# Side-chain changes in an antibody Fv modelled against YncG

A lysine on one helix of the target offers a binder both a charged tip and a long, nonpolar stem. The target was the GST N-terminal domain of YncG, an uncharacterized GST-like protein from Escherichia coli, and the binder was an antibody Fv. All structures and outcomes described here were computed, and none was measured.

Target sequence: MIKVYGVPGWGSTISELMLTLADIPYQFVDVSGFDHEGASRELLKTLNPLCQVPTLALENDEIMTETAAIALMVLDRRPDLA

Starting design: VH: QVQLQQSRAELARPGASVKMSCKASGYISTNSAFQWVKQRPGQALEWIGYIWPIYDETKNNQKFKDKATLTADKSSSTAYMQLSSLTSDDSAVYYCARGTPFREYWGQGTTLTVSS VL: DIVLTQSPAILSVTPGDSVSLSCRASQSVRQFFHWYQQRSHESPRLLITYINNRASGIPSRFSGNGSGTDFTLNINSVETEDFGMYFCQQSYDSPRTFGGGTKLEIK

Folding the sequences together gives this model.
């Protein structure tokens, strides 16, 4: 299952909307506090050296951070939505 | 295959130092830290600390700050832990671990015996 | 340090039983809570991460739930390979800490 690392009601909303509209299941992982030292920042640092949100982890553990790349991935899975 | 290979068992005298290793091979994210854990026979697990090579970052449990020194060699994907001023309380199995949030790998453990 | 208190210390069951193991944290650890299994003479193995996510390769009979300070590991229909030690762990605050363990043994 795709995992979306973000802050509730924040920059991951567009990624979540794209996945929802494409009927692609995902799990949201709340990394609130990532901009300060702590457990959320440690989690993101394992996935994304830039330590930014949103960060997506695909089923094969591939990491995506760019909205345009995420949109292309969604269209690759659901070309009928183009 | 992903593997964490730890160095062989150590027998040491009180007051000595030992340095053990943990070599990662196969595909593991280089963004992850090497964790170190102590387990005395029949006891729970105790976190020693981590070393995070990509960020040049180390964090130690304060309990072990004068006992354990963590280093790493990025080019060989190897982490090291040196234990100093050994006592019988340091006799334990020491594990290393590394991985992503949902796929974590553990070494086989290195047994340290400190005999008087 | 955040103290994790596991109960019961020993849980004796027959294969096919369903069981729940408890872990209580001395303060909130948010979602940064994990379960490990350790069979006799083996390295620890990550079972459940971030409260309720099965680690890669973990059978669906294992599940986790809870929030903040109170957490549960569920094993639905215990199999013979499930006997051993179970540890909870928090990664919210430094130092990371483990619970004292629950031994799951055959009745």
């Amino acid at each position: 299952m795709i995992k979306v690392y973000g802050v509730p009601g924040w920059g991951s909303t567009i990624s979540e909307l794209m996945l929802t509209l494409a009927d692609i299941p995902y799990q949201f992982v709340d990394v609130s506090g990532f901009d300060h030292e702590g457990a959320s920042r440690e989690l993101l640092k394992t996935l994304n050296p830039l330590c930014q949100v949103p960060t997506l982890a695909l089923e094969n553990d591939e990491i995506m951070t760019e909205t345009a790349a995420i949109a292309l991935m969604v269209l690759d899975r659901r070309p009928d939505l183009a | 295959q992903v593997q964490l290979q730890q160095s062989r068992a150590e027998l040491a005298r009180p007051g000595a130092s030992v340095k053990m290793s943990c070599k990662a091979s196969g595909y593991i994210s280089t963004n992850s830290a090497f964790q170190w854990v102590k387990q005395r026979p029949g006891q729970a697990l105790e976190w020693i600390g981590y070393i995070w090579p990509i960020y040049d970052e180390t964090k130690n449990n304060q309990k072990f700050k004068d006992k354990a020194t963590l280093t790493a060699d990025k080019s060989s994907s190897t982490a090291y832990m040196q234990l100093s001023s050994l006592t019988s309380d340091d006799s334990a199995v020491y594990y290393c671990a590394r991985g992503t949030p949902f796929r974590e790998y553990w070494g086989q453990g290195t047994t340290l015996t400190v005999s008087s | 340090d955040i103290v994790l208190t596991q109960s019961p210390a020993i849980l004796s069951v027959t294969p096919g039983d369903s069981v729940s193991l408890s872990c209580r944290a001395s303060q909130s650890v948010r979602q940064f809570f994990h379960w490990y299994q350790q069979r006799s003479h083996e390295s620890p193995r990550l079972l459940i991460t971030y409260i309720n996510n099965r680690a890669s390769g973990i059978p669906s009979r294992f599940s986790g739930n809870g929030s903040g300070t109170d957490f549960t590991l569920n094993i639905n229909s215990v199999e013979t390979e499930d006997f051993g030690m179970y540890f909870c762990q928090q990664s919210y605050d430094s130092p990371r800490t483990f619970g004292g363990g629950t031994k799951l043994e055959i009745k």

Binder residues are marked HC (heavy chain) or LC (light chain) and numbered sequentially along each chain; unmarked residues belong to the target.

In the starting model, that lysine, Lys45, met HC Trp52, HC Tyr55 and HC Glu57. On the same helix, Glu42 paired with HC Lys59 and LC Arg96, and Leu43 lay against HC Pro101 and LC Tyr50. Neighbouring strands presented Lys3, Gln27, Val29, Asp30 and Asp61. Each change was made on the best design so far.

## LC Q31N

LC Q31N left the predicted binding about the same. The shorter amide in CDR-L1 kept the hydrogen bond to the backbone of Asp30. LC Arg30 gained a salt bridge to Asp30 and packing on Ser32, and HC Phe102 reached Tyr5, but LC Asn53 lost its hydrogen bond to Gln27. These shifts may have cancelled out, and the starting design was retained.

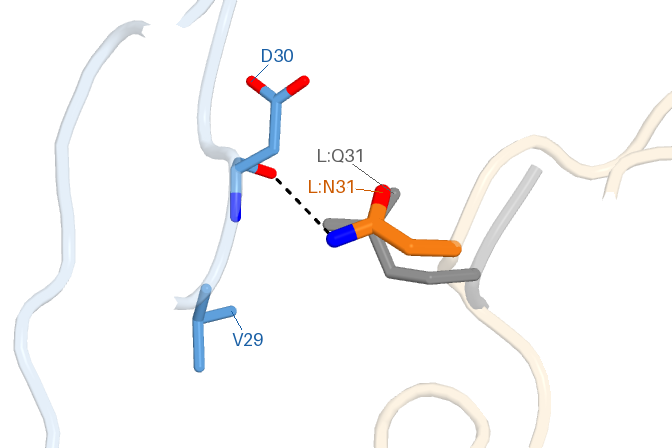
LC Q31N beside Val29 and Asp30, with the old side chain in gray, the new one in orange and target residues in blue. Dashes in these pictures mark polar contacts in a single prediction; the text counts only contacts that most of the models share.

## LC Y92H

In the modelling, LC Y92H appeared neutral. Tyrosine and histidine alike only grazed Ala39 from CDR-L3, so the choice of ring probably mattered little. The change was not kept.

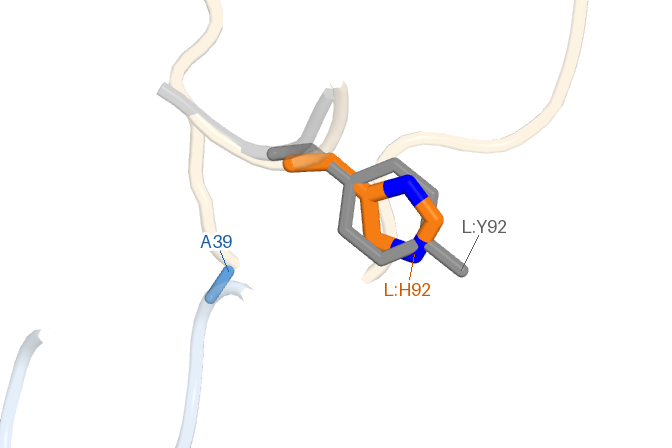
LC Y92H near Ala39.

## HC F102H

After HC F102H, the binder was predicted to bind as before. The CDR-H3 phenylalanine had rested on Lys3, whereas histidine only brushed Asp61. LC Asn53 took up packing on Lys3, perhaps compensating, while HC Glu57 came close to the like-charged Glu37. Phenylalanine stayed.

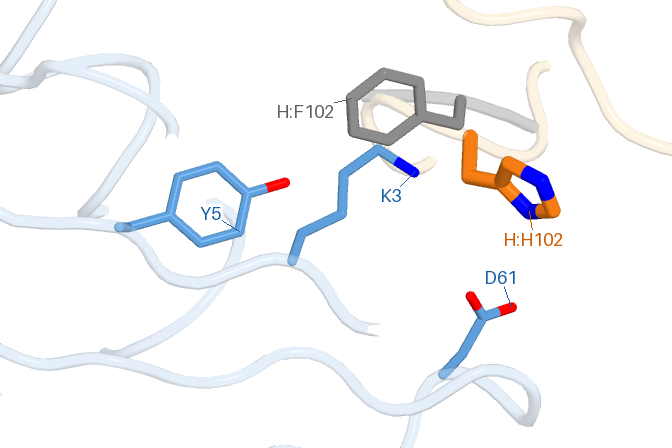
HC F102H with Lys3, Tyr5 and Asp61.

## LC N53M

Compared with the best design so far, LC N53M was stronger in the prediction. In CDR-L2, asparagine had hydrogen-bonded to Gln27; methionine instead packed on Val29. Covering a nonpolar strand residue with a flexible, hydrophobic side chain was plausibly worth more than a hydrogen bond that water could also supply. This became the best design so far.

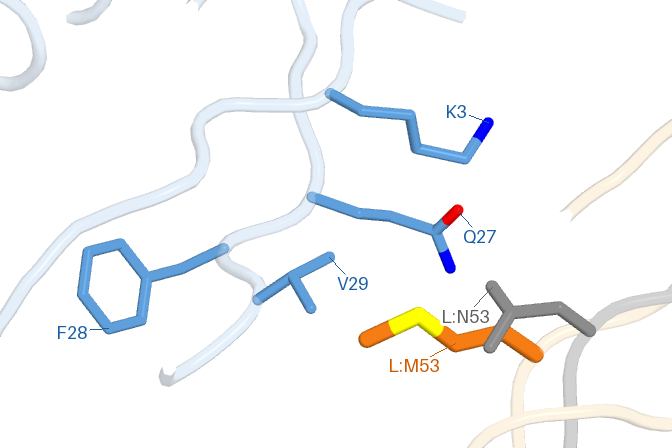
LC N53M with Lys3, Gln27, Phe28 and Val29.

## LC Q31N

Against the target, the LC Q31N variant, now carrying LC Met53, was predicted to outperform the best design so far. Asparagine again preserved the hydrogen bond to the Asp30 backbone, and LC Arg30 again gained its salt bridge. This time there was no LC Asn53 hydrogen bond to lose, which may explain why the same substitution now paid off. It was carried forward.

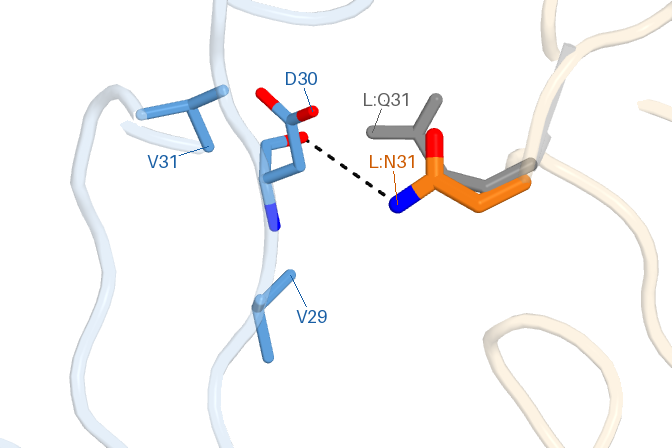
LC Q31N with Val29, Asp30 and Val31.

## HC F34W

HC F34W gave an equally good binder by prediction. Neither aromatic residue made lasting contact with the target from this CDR-H1 position, so the larger ring seemingly had nothing to add. It was set aside.

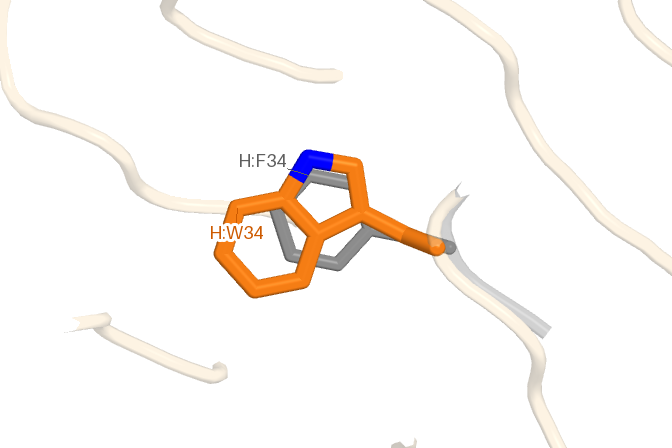
HC F34W, with no target residue near enough to be drawn.

## HC P101Q

The calculations suggested that HC P101Q compromised binding. Proline in CDR-H3 had sat against Leu43 and Leu47. Glutamine still touched Leu43, and both packed on and hydrogen-bonded to Tyr5, but it gave up Leu47. The leucine pair probably suited a compact, nonpolar ring better, and proline may also have held the loop in shape. Proline was retained.

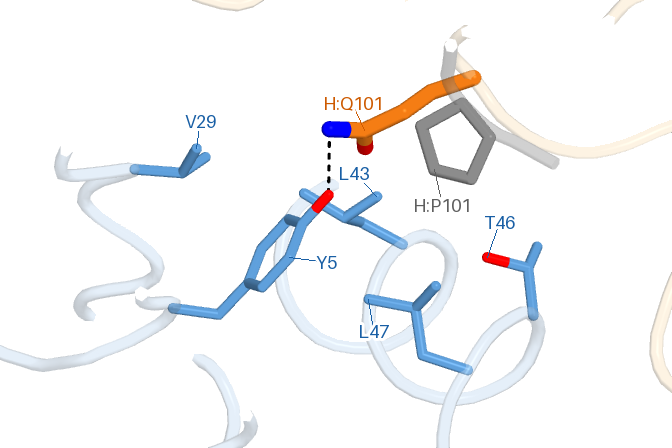
HC P101Q with Tyr5, Val29, Leu43, Thr46 and Leu47.

## HC N31H

With HC N31H, the binder was expected to hold about as tightly as before. Histidine reproduced the packing of this CDR-H1 asparagine on Thr46 and Pro49, but not its hydrogen bond to the backbone of Leu47. That bond apparently contributed little, and the change was not adopted.

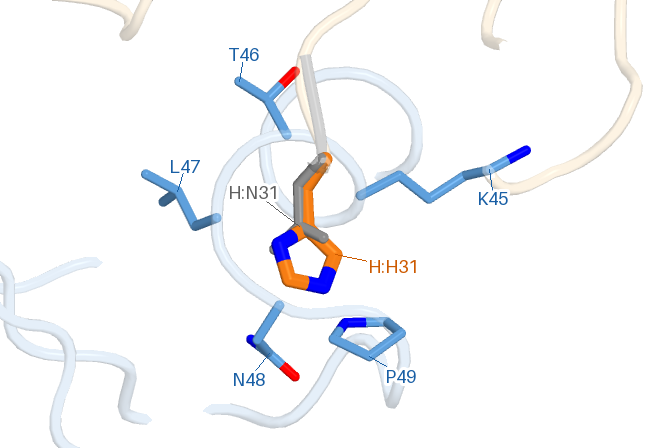
HC N31H beside the target segment from Lys45 to Pro49.

## LC Y92M

LC Y92M and the best design so far were equivalent in predicted binding. Like tyrosine and histidine, methionine made only glancing contact with Ala39, consistent with a tolerant position at the rim of the interface. Tyrosine remained.

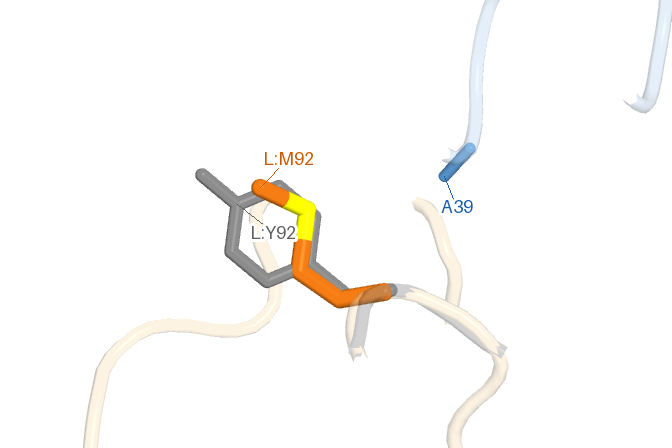
LC Y92M near Ala39.

## HC S32D

The HC S32D variant performed worse in the model than the best design so far. Serine and aspartate both lay just within reach of Thr46, so the contacts did not explain the loss. One possibility is that a charge without a partner was costly at this CDR-H1 position. The change was dropped.

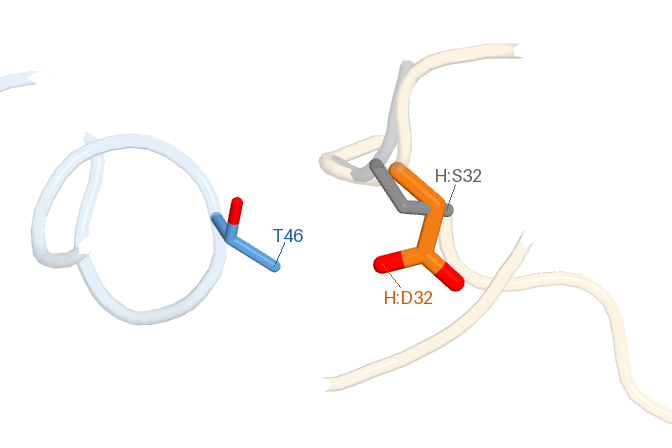
HC S32D near Thr46.

## HC Y50G

HC Y50G left computed binding essentially unchanged. Glycine removed the CDR-H2 tyrosine's hydrogen bond and packing with Glu42, and HC Trp52 also lost its packing on Lys45 and Thr46. The contacts alone did not account for such tolerance, although the salt bridges to Glu42 may have sufficed there. Tyrosine was kept.

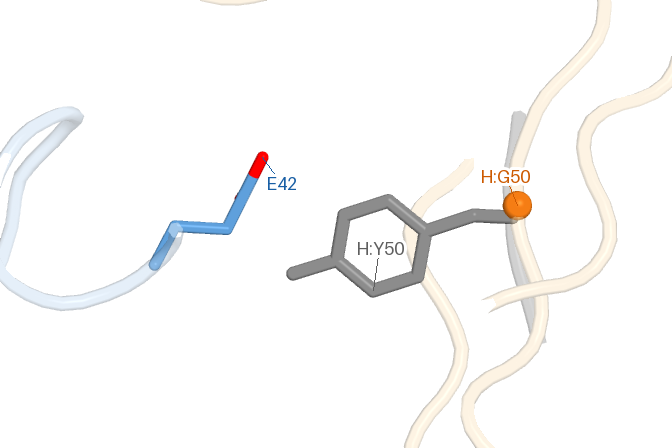
HC Y50G beside Glu42.

## HC W52M

According to the prediction, HC W52M boosted binding. Tryptophan in CDR-H2 had spread over Glu42, Lys45 and Thr46, whereas methionine packed on Lys45 alone. HC Asn31 gained a hydrogen bond to the Lys45 backbone, HC Thr100 reached Asp61, and HC Phe102 reached Val29. In exchange, HC Asn31 left Pro49 and HC Tyr50 lost its hydrogen bond to Glu42.

The slimmer side chain may have fitted the lysine's stem while letting neighbouring loops settle more favourably. This became the best design so far.

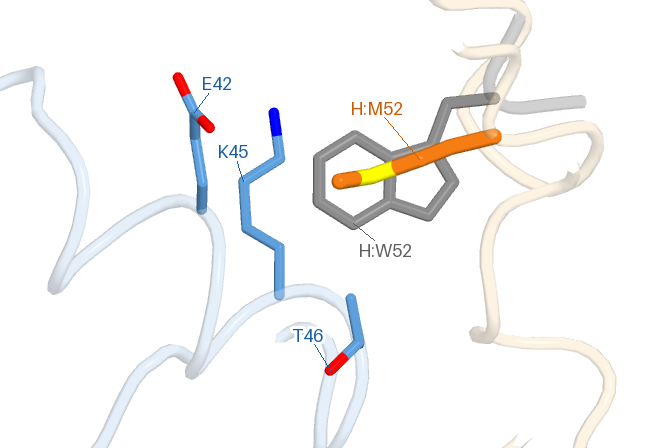
HC W52M with Glu42, Lys45 and Thr46.

## HC F102H

After HC F102H on this background, the binder was predicted to bind more loosely. Histidine kept contact with Lys3 and hydrogen-bonded to Asp61, and LC Met53 also reached Lys3, but the packing of phenylalanine on Val29 disappeared. That contact had been absent when histidine was first tried, which could explain why the change was costly only now. It was discarded.

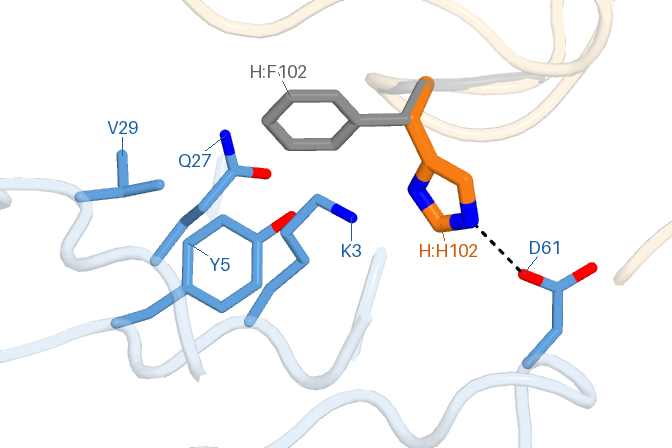
HC F102H with Lys3, Tyr5, Gln27, Val29 and Asp61.

## HC R103N

Relative to the best design so far, HC R103N was far weaker in predicted binding. The arginine had formed a salt bridge with Asp61, while the short, neutral asparagine found no stable partner. HC Thr100 moved from Asp61 to Thr46, HC Pro101 lost Leu47, and HC Phe102 lost Lys3. The salt bridge therefore seemed to anchor much of CDR-H3, and arginine was retained.

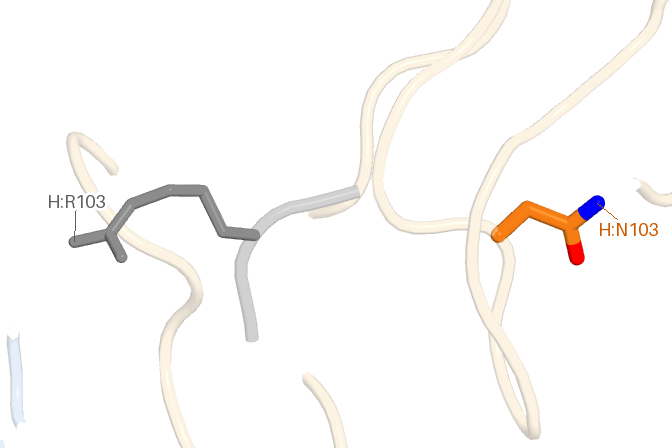
HC R103N, with the previous binder laid onto the new pose and no target residue near enough to be drawn.

## HC F102L

In the computed complex, the HC F102L variant fared worse than the best design so far. Leucine packed on Lys3 but, like histidine, missed Val29. HC Thr100 lost Asp61, HC Pro101 lost Leu43, and LC Met53 exchanged Gln27 for Lys3. Hydrophobicity alone was apparently insufficient, and spanning Lys3 and Val29 seemed to need the reach of the phenyl ring. The change was not kept.

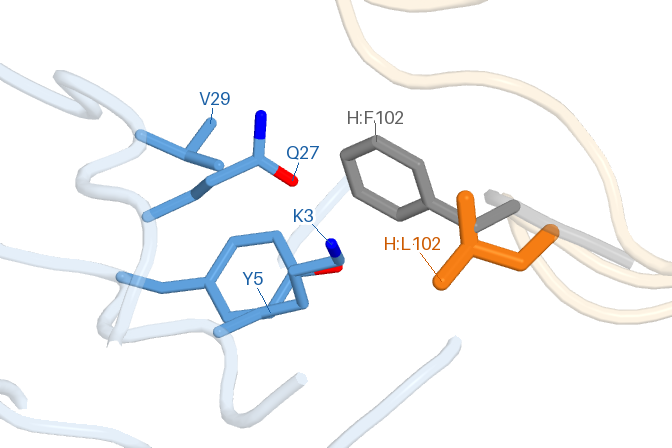
HC F102L with Lys3, Tyr5, Gln27 and Val29.

## The resulting design

The best design overall carried HC W52M + LC Q31N + LC N53M. It was predicted to bind far better than the starting design, through a confidently modelled interface.

Final design: VH: QVQLQQSRAELARPGASVKMSCKASGYISTNSAFQWVKQRPGQALEWIGYIMPIYDETKNNQKFKDKATLTADKSSSTAYMQLSSLTSDDSAVYYCARGTPFREYWGQGTTLTVSS VL: DIVLTQSPAILSVTPGDSVSLSCRASQSVRNFFHWYQQRSHESPRLLITYINMRASGIPSRFSGNGSGTDFTLNINSVETEDFGMYFCQQSYDSPRTFGGGTKLEIK

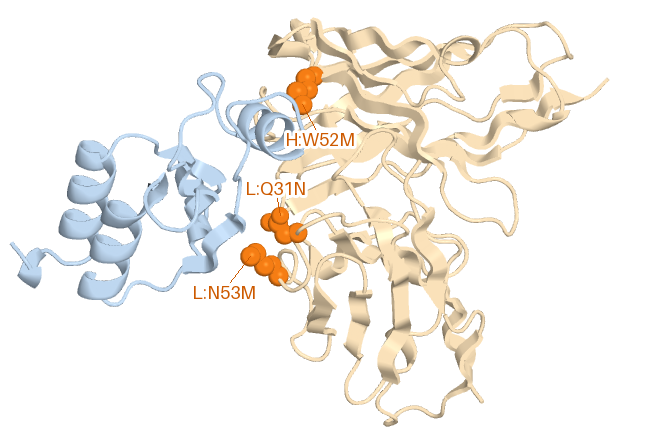
The final complex, with the target in pale blue, the binder in pale orange and the side chains that differ from the start as orange spheres.

## What the target wants from a binder

The predictions favoured a long, positive side chain facing Asp61, supplied by HC Arg103, whose replacement caused the largest loss. Beside it, they favoured nonpolar packing: HC Pro101 on Leu43 and Leu47, HC Phe102 across Lys3 and Val29, and LC Met53 on Gln27 and Val29. Methionine was preferred to tryptophan at HC 52, against Lys45. Once LC Met53 was present, so was the shorter amide at LC 31, which bonded to the Asp30 backbone while LC Arg30 paired with its carboxylate.

The final model also retained salt bridges from HC Glu57 to Lys45 and from HC Lys59 and LC Arg96 to Glu42, along with HC Tyr55 on Lys45 and Pro49, LC Phe32 on Ala39 and Ser40, and LC Tyr50 on Val29 and Leu43. None of these binder positions was varied, so their individual worth remained unknown.

The substitutions tried at HC 31, HC 34, HC 50 and LC 92 made little predicted difference. The models argued against removing the charge at HC 103, placing aspartate at HC 32, or trading the nonpolar contacts of HC 101 and HC 102 for new hydrogen bonds or a shorter reach.